The starting design was a 118-residue nanobody directed against a CoA-binding domain-containing protein.

Target sequence: MERDSCTDDDIRKIYTLKNIAVVGMSKNPDKAAHYVPRYLIDNGFNVIPVNPTATEILGRKCYPTLLDVPDTVDIVDVFRPSDQVLQVIEESVKIKPKVIWLQEGIHNLEAEDVARKAGIPIVVFNRCMLAEHQRLF

Starting nanobody: EVQLQESGGGLVQAGGSLRLSCAASGSNFRSSVLGWYRQAPGKQREVVAVIVTDKSIEYVDSVKGRFTISRDNAKNTVYLQMNSLKPEDTAVYYCNVKDVARYGKEEWGKGTLVTVSS

Backbone model:
Amino acid sequence: MERDSCTDDDIRKIYTLKNIAVVGMSKNPDKAAHYVPRYLIDNGFNVIPVNPTATEILGRKCYPTLLDVPDTVDIVDVFRPSDQVLQVIEESVKIKPKVIWLQEGIHNLEAEDVARKAGIPIVVFNRCMLAEHQRLF
Amino acid sequence: EVQLQESGGGLVQAGGSLRLSCAASGSNFRSSVLGWYRQAPGKQREVVAVIVTDKSIEYVDSVKGRFTISRDNAKNTVYLQMNSLKPEDTAVYYCNVKDVARYGKEEWGKGTLVTVSS
């Protein structure tokens, strides 16, 4: 599976942002959609869970959709199958994050093109926010 | 190839303690999410504890305050300290390694039996 063309400096810049909406966040500690956001919380990031099936995850209010999030969102971190990403991207562009990050194993050329054309400055795909943070910091 | 071997299981009375160890042979231990899982007779395997870093640790509710997961990267070993054991903790315990640098590629140990008598 391909990776984006972001340099290490591009990725380091992303971690200067603090407000991360995690789409598809899980209550299950076995899942990357749980242990990755837990790592981000413990490293000082403001994680905002987004999942229509939960009201709270890791002691944080969980919103059904991105559009329900009242906070400023810098990064949209996506844990959805590649064939569901377009819908998530179409919601994301309405709140104008600085970054859309598609987690490991997630790549959708159509959705990524939609984000770029809507003016989202940075799109990351097929990378893990935990793995990249450990590698660079 | 990564190989995992658990040790430290056995028979113990309720209220007792055991310490499980899982030694990993391989170069990717440092970049891995480590966990302990258990499978009781007739039940599905369930997560017990997951550790990413010393600060990023999760437990299933039924073991919080009694079990402690830890890792020693120099020895490529993950541990589970089990205190205040209960008969319902009886299970085969498995260690698990997820290599986050390799898309979470997963390896399982062979398991170690823990029996807690009442």
């Amino acid at each position: 599976m391909e990776r984006d063309s972001c340099t290490d400096d591009d990725i380091r810049k992303i971690y200067t942002l603090k407000n991360i909406a995690v789409v598809g966040m899980s209550k299950n500690p076995d899942k990357a959609a749980h242990y990755v956001p837990r790592y981000l919380i413990d490293n000082g990031f403001n994680v905002i869970p987004v999942n229509p099936t939960a009201t709270e995850i890791l002691g944080r209010k969980c919103y059904p959709t991105l559009l329900d999030v009242p906070d400023t969102v810098d990064i949209v971190d996506v844990f959805r199958p590649s064939d569901q990403v377009l819908q998530v991207i179409e919601e994301s562009v309405k709140i104008k994050p600085k970054v859309i990050w598609l987690q490991e194993g997630i790549h959708n050329l159509e959705a990524e093109d939609v984000a770029r054309k809507a003016g989202i400055p940075i799109v990351v795909f097929n990378r893990c926010m935990l793995a990249e943070h450990q590698r660079l910091f | 190839e990564v190989q995992l071997q658990e040790s430290g299981g056995g028979l113990v009375q309720a209220g007792g303690s055991l310490r499980l160890s899982c030694a990993a042979s391989g170069s990717n231990f440092r970049s891995s999410v480590l966990g302990w899982y258990r499978q009781a007779p007739g039940k599905q395997r369930e997560v017990v504890a997951v550790i990413v870093t010393d600060k990023s640790i999760e437990y299933v509710d039924s073991v919080k305050g009694r079990f402690t997961i830890s890792r020693d990267n120099a020895k490529n070993t993950v541990y589970l300290q089990m205190n205040s054991l209960k008969p319902e903790d009886t299970a085969v315990y498995y260690c698990n390694v997820k290599d986050v640098a390799r898309y979470g590629k997963e390896e399982w140990g062979k398991g170690t039996l823990v029996t807690v008598s009442s």

Every structure and every effect on binding described here came from computational prediction, not measurement. Residues are numbered sequentially along each chain, without an antibody numbering scheme, and all mutations were in the nanobody.

The nanobody's CDR2 lay along the target helix bearing His34, Tyr35, Arg38, Tyr39 and Asp42, while Val33 of CDR1 rested against that same Tyr35. Framework Tyr37 and CDR3 Lys98 held target Asp30, in a neighbouring loop. The rest of CDR3 reached target Glu104, Asn126 and Ala131.

## Round 1: Val100Ala

The predicted verdict on Val100Ala was weaker binding, so the starting design remained the current lead. Valine in CDR3 had rested against target Ala131, whereas alanine only grazed it and nearby Glu104, Cys128 and Leu130. Binder Val52 also lost contact with target Tyr35. A lone methyl group probably left this space underfilled.

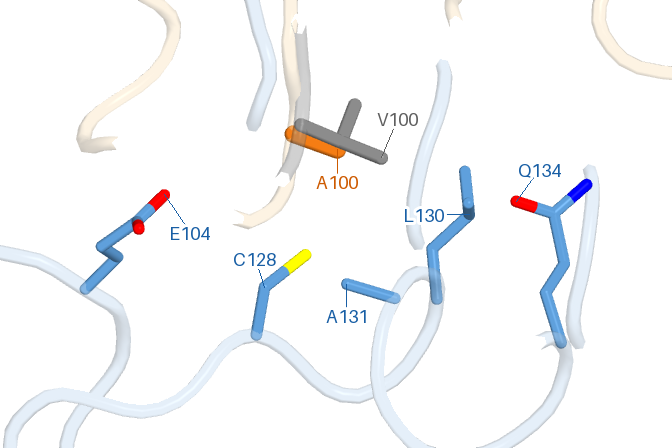
Val100Ala near target Cys128, Leu130 and Ala131, with the old side chain gray, the new one orange and target residues blue. These views use one predicted model apiece and draw its polar contacts as dashes; the text counts only contacts that most of the models share.

## Round 2: Thr53Leu/Glu58Ile

Thr53Leu/Glu58Ile seemed to diminish predicted affinity sharply and was discarded. Thr53 had leaned on target Tyr39, while Glu58 had touched target Pro29, hydrogen-bonded to His34 and formed a salt bridge with Arg38. The variant could not be placed reliably, and this round alone could not separate the two mutations.

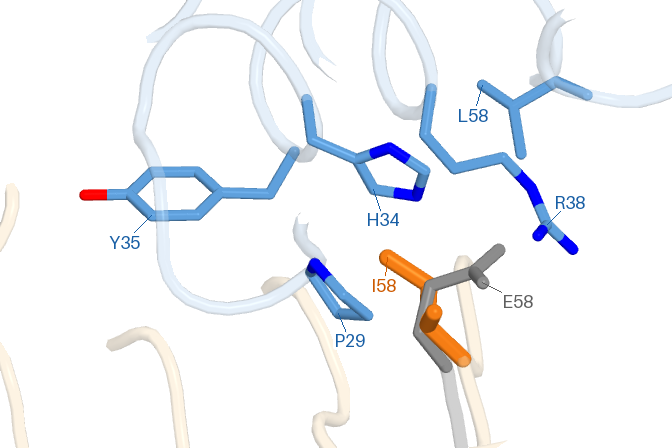
Glu58Ile among target Pro29, His34, Tyr35 and Arg38.

## Round 3: Ile57Leu

Modelled next was Ile57Leu, which appeared to leave binding about the same and was not adopted. Both residues hydrogen-bonded to target Arg38 through the CDR2 backbone, which probably explained the tolerance. Binder Val52 slipped off target Tyr35 at no evident cost.

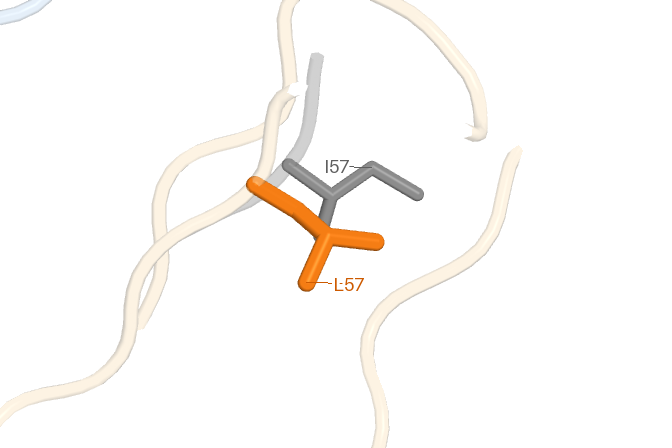
Ile57Leu, with no target residue close enough to be drawn.

## Round 4: Tyr103Arg

For Tyr103Arg, the prediction was equivalent binding, and the lead stood. Like tyrosine, arginine lay against target Glu104 and hydrogen-bonded to Asn126, although the backbone bond to Glu104 disappeared. A long side chain with a polar tip could apparently do much the same job in this CDR3 arrangement.

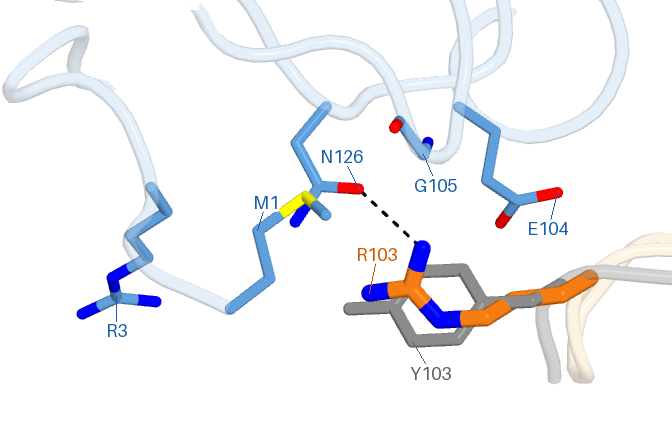
Tyr103Arg beside target Glu104, Gly105 and Asn126.

## Round 5: Val100Phe

Val100Phe seemed to cut predicted affinity severely and was dropped. No dependable pose emerged, but the ring was plausibly too bulky for valine's place against target Ala131. Together with the alanine result, this suggested a space suited to a mid-sized hydrophobic group.

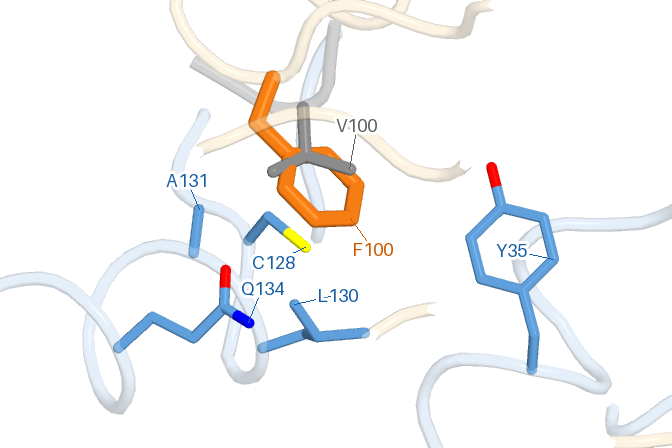
Val100Phe near target Tyr35, Leu130, Ala131 and Gln134.

## Round 6: Gly104Ser

In the model, Gly104Ser appeared to enhance binding, and it became the current lead. Glycine had only brushed target Glu104, and serine made no lasting contact. The gains lay nearby: binder Val100 reached target Leu130, and binder Tyr103 met target Ala32 and hydrogen-bonded to Gln103. Serine is less flexible than glycine and may have settled CDR3 into a better-fitting shape.

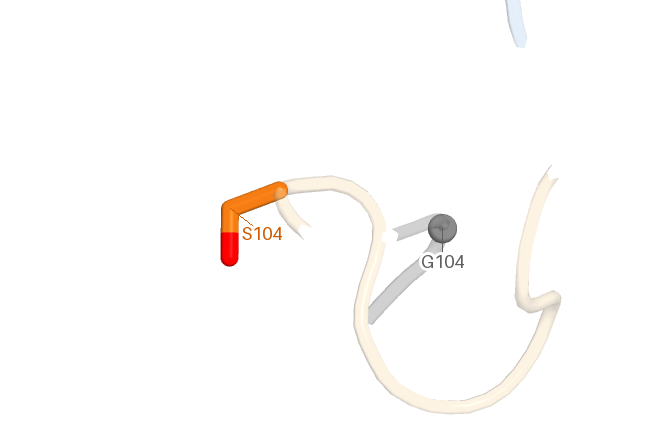
Gly104Ser, with the old binder laid onto the new pose and no target residue close enough to be drawn.

## Round 7: Ser31Asn/Glu58Ile

The computed verdict on Ser31Asn/Glu58Ile was improved binding, and both mutations were carried forward. In CDR1, Ser31 had skimmed target Gln134, and asparagine found no regular partner. Ile58 gave up glutamate's salt bridge to target Arg38 but nestled among Pro29, His34, Tyr35 and Arg38.

Those rings and arginine's hydrocarbon stem offer a plausible seat for a nonpolar group, though neither mutation was tested alone. The result also cast suspicion on Thr53Leu in round 2.

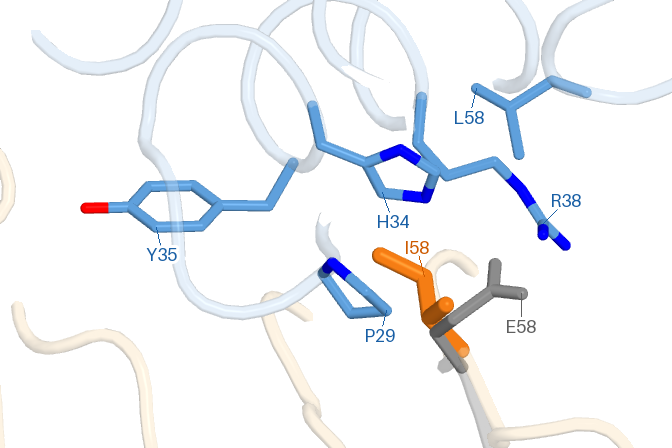
Glu58Ile surrounded by target Pro29, His34, Tyr35 and Arg38.

## Round 8: Val52Glu

Val52Glu seemed to reduce predicted affinity drastically and was rejected. Valine in CDR2 had sat against target Tyr35, Tyr39 and Leu130, and the variant had no trustworthy placement. Burying a charge in that hydrophobic patch would probably cost hydration with little in return.

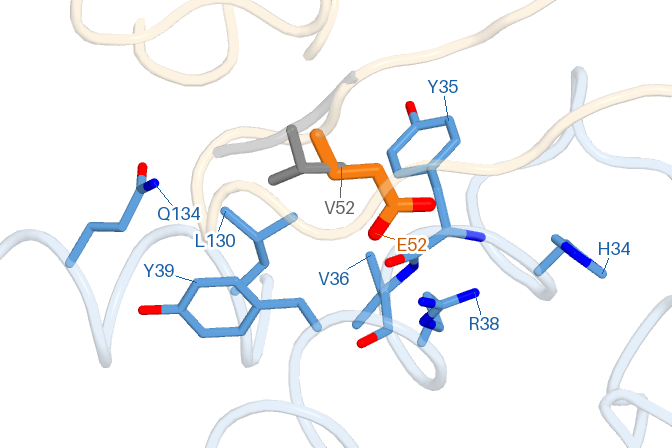
Val52Glu, laid onto the earlier design's pose, near target Tyr35, Tyr39 and Leu130.

## Round 9: Lys98Arg/Tyr103Leu

The model of Lys98Arg/Tyr103Leu indicated impaired binding, so neither mutation was kept. Arg98 preserved the salt bridge to target Asp30 but lost lysine's contact with Tyr35. Leu103 touched target Tyr35 and kept the backbone bond to Glu104, yet lost tyrosine's hydrogen bond to Gln103 and its packing against Ala32, Glu104 and Cys128. Either change could have been responsible.

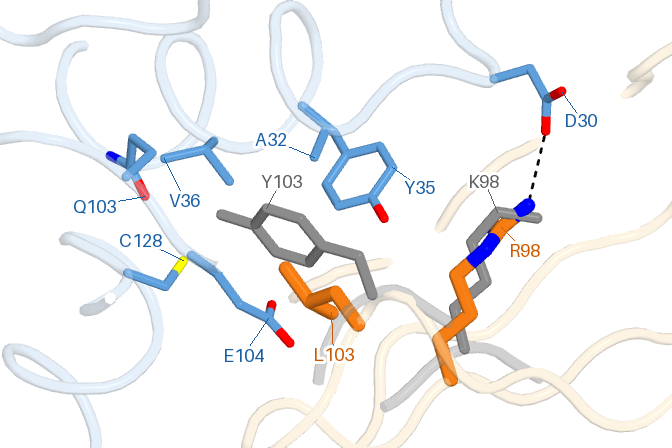
Lys98Arg/Tyr103Leu near target Asp30, Ala32, Tyr35 and Gln103.

## Round 10: Tyr103Phe

For Tyr103Phe, the prediction was poorer binding, and tyrosine stayed. Phenylalanine retained the contacts with target Glu104 but lost those with Ala32, Gln103 and Cys128. Only a hydroxyl had been removed, suggesting that a polar tip helped seat this side chain, consistent with the earlier tolerance of arginine.

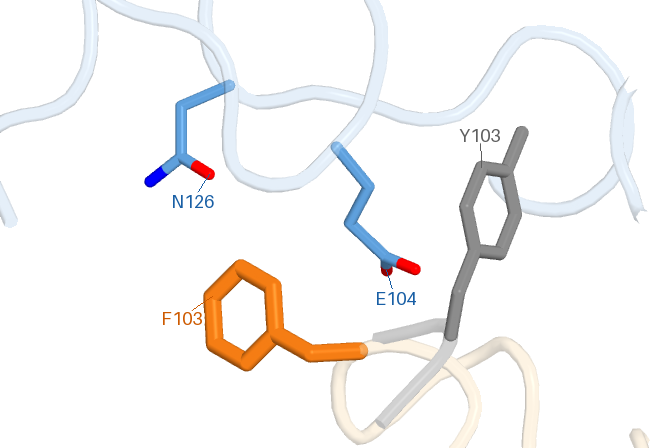
Tyr103Phe near target Glu104 and Asn126, with the old binder laid onto the new pose.

## Round 11: Val33Ile

Val33Ile seemed to lower predicted affinity greatly and was set aside. Isoleucine still met target Tyr35, but binder Val50 lost target Pro29 and binder Ile58 lost target His34. The extra carbon may have nudged CDR2 away, although these small changes did not fully explain so large a drop.

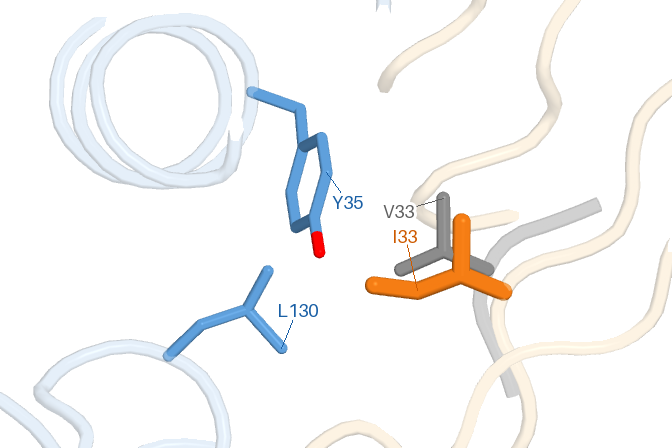
Val33Ile beside target Tyr35 and Leu130.

## Round 12: Thr53Ile/Ser56Thr

When modelled, Thr53Ile/Ser56Thr appeared to impair binding severely, leaving the lead unchanged. Thr53 had contacted target Tyr39, and Ser56 had hydrogen-bonded to target Asp42. The variant yielded no reliable pose. Both pairs placing a larger, nonpolar residue at binder position 53 had now fared badly, though neither isolated that change.

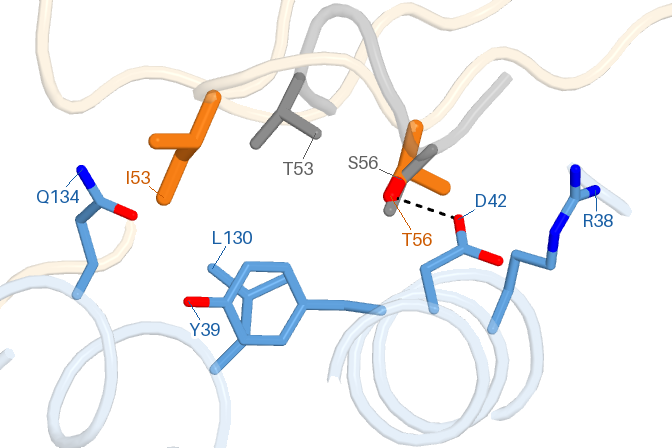
Thr53Ile/Ser56Thr near target Arg38, Tyr39 and Asp42.

## Round 13: Ile58Pro

The predicted verdict on Ile58Pro was much weaker binding, and isoleucine was retained. Proline touched target Pro29 and His34 but no longer Tyr35 or Arg38. Neighbouring binder Ile57 lost its backbone bond to target Arg38, and binder Lys98 came off target Tyr35. Proline's constrained backbone probably distorted this stretch of CDR2.

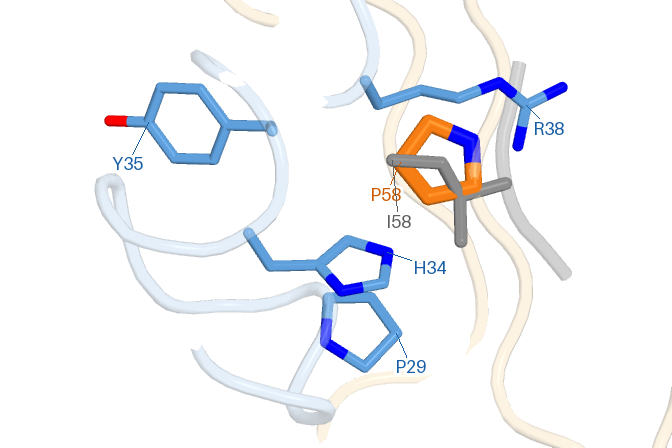
Ile58Pro facing target Pro29, His34, Tyr35 and Arg38.

## Round 14: Lys55Tyr/Tyr103His

Lys55Tyr/Tyr103His seemed to weaken predicted affinity markedly and went no further. Lys55 in CDR2 had only skirted target Arg38 and Asp42, whereas Tyr103 had made extensive contacts. The shorter histidine may have fallen short of target Gln103, but without a credible pose or separate variants the cause remained open.

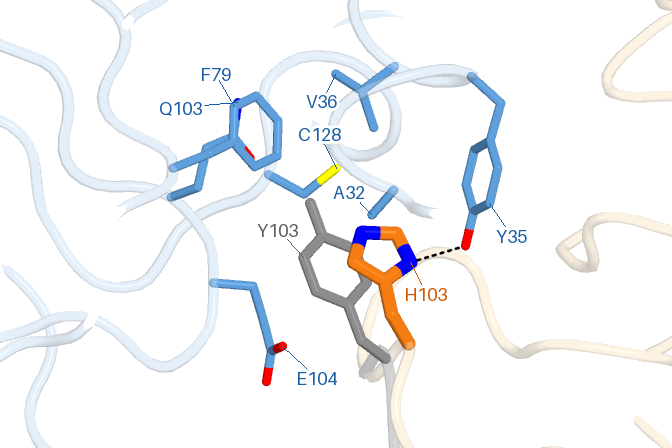
Tyr103His near target Ala32, Phe79, Gln103, Glu104 and Cys128.

## Round 15: Ile58Tyr/Tyr103Asn

Modelling Ile58Tyr/Tyr103Asn pointed to a large loss of binding, so the lead held. Tyr58 kept target Pro29 and Arg38 but lost His34 and Tyr35, while Asn103 held only target Glu104. Binder Val52 and Val100 also lost contacts with target Tyr35 and Leu130, respectively. One replacement may have been too bulky and the other too short, but their effects could not be separated.

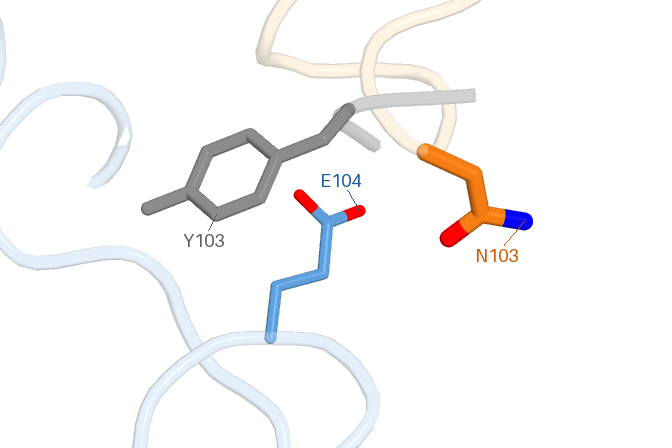
Tyr103Asn beside target Glu104, with the old binder laid onto the new pose.

## Round 16: Ser56Thr

For Ser56Thr, the prediction was improved binding, and it became the current lead. Threonine preserved serine's hydrogen bond to target Asp42 and added packing against Arg38 and Tyr39, presumably through its extra methyl group. This pointed to Thr53Ile, alone or in combination, as the problem in round 12.

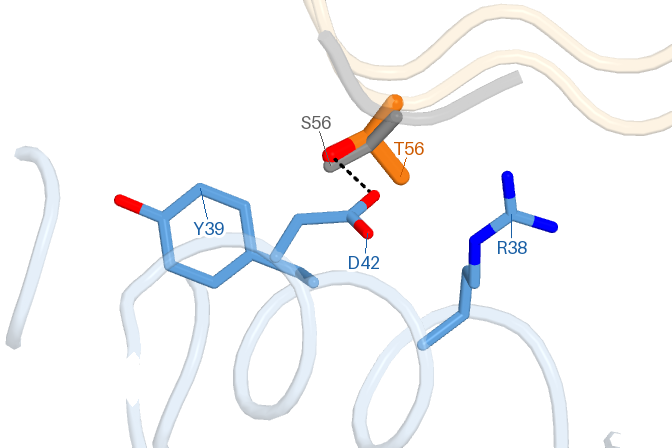
Ser56Thr against target Arg38, Tyr39 and Asp42.

## What the target favored

The best design carried Ser31Asn/Ser56Thr/Glu58Ile/Gly104Ser. It was predicted to bind far better than the start, with a confidently modelled interface.

Final nanobody: EVQLQESGGGLVQAGGSLRLSCAASGSNFRNSVLGWYRQAPGKQREVVAVIVTDKTIIYVDSVKGRFTISRDNAKNTVYLQMNSLKPEDTAVYYCNVKDVARYSKEEWGKGTLVTVSS

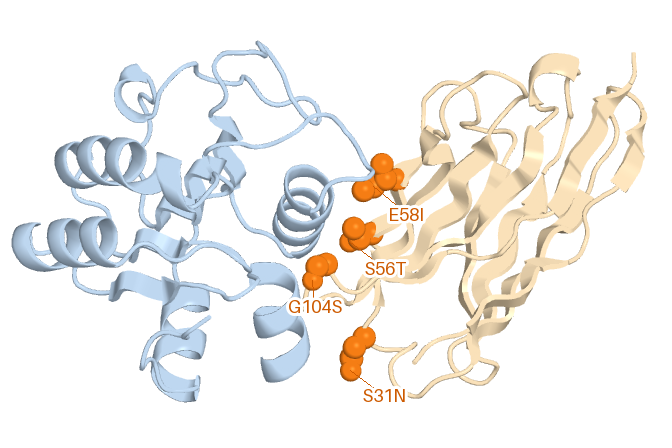
The whole final complex, with the target pale blue, the binder pale orange and side chains that differ from the start as orange spheres.

The predictions favored compact hydrophobic side chains around target Tyr35 and Leu130: valine at binder positions 33, 52 and 100, and isoleucine at 58. Along the helix, they favored threonine at 56, joining a hydrogen bond with packing, and a backbone at 57 able to bond to target Arg38. Threonine at 53 appeared best left alone.

Among the target's loops, Asp30 was held by binder Tyr37 and Lys98, and Glu104 formed a salt bridge with binder Arg102 in the final model. Binder position 103 favored a long, polar-tipped side chain, with tyrosine reaching target Ala32, Phe79, Gln103 and Cys128. Serine beside it at 104 seemed to help indirectly.

The predictions argued against extra bulk at binder positions 33 and 100, and probably 53. They also disfavored shrinking Val100, placing a negative charge at 52, introducing proline at 58 and removing the hydroxyl of Tyr103.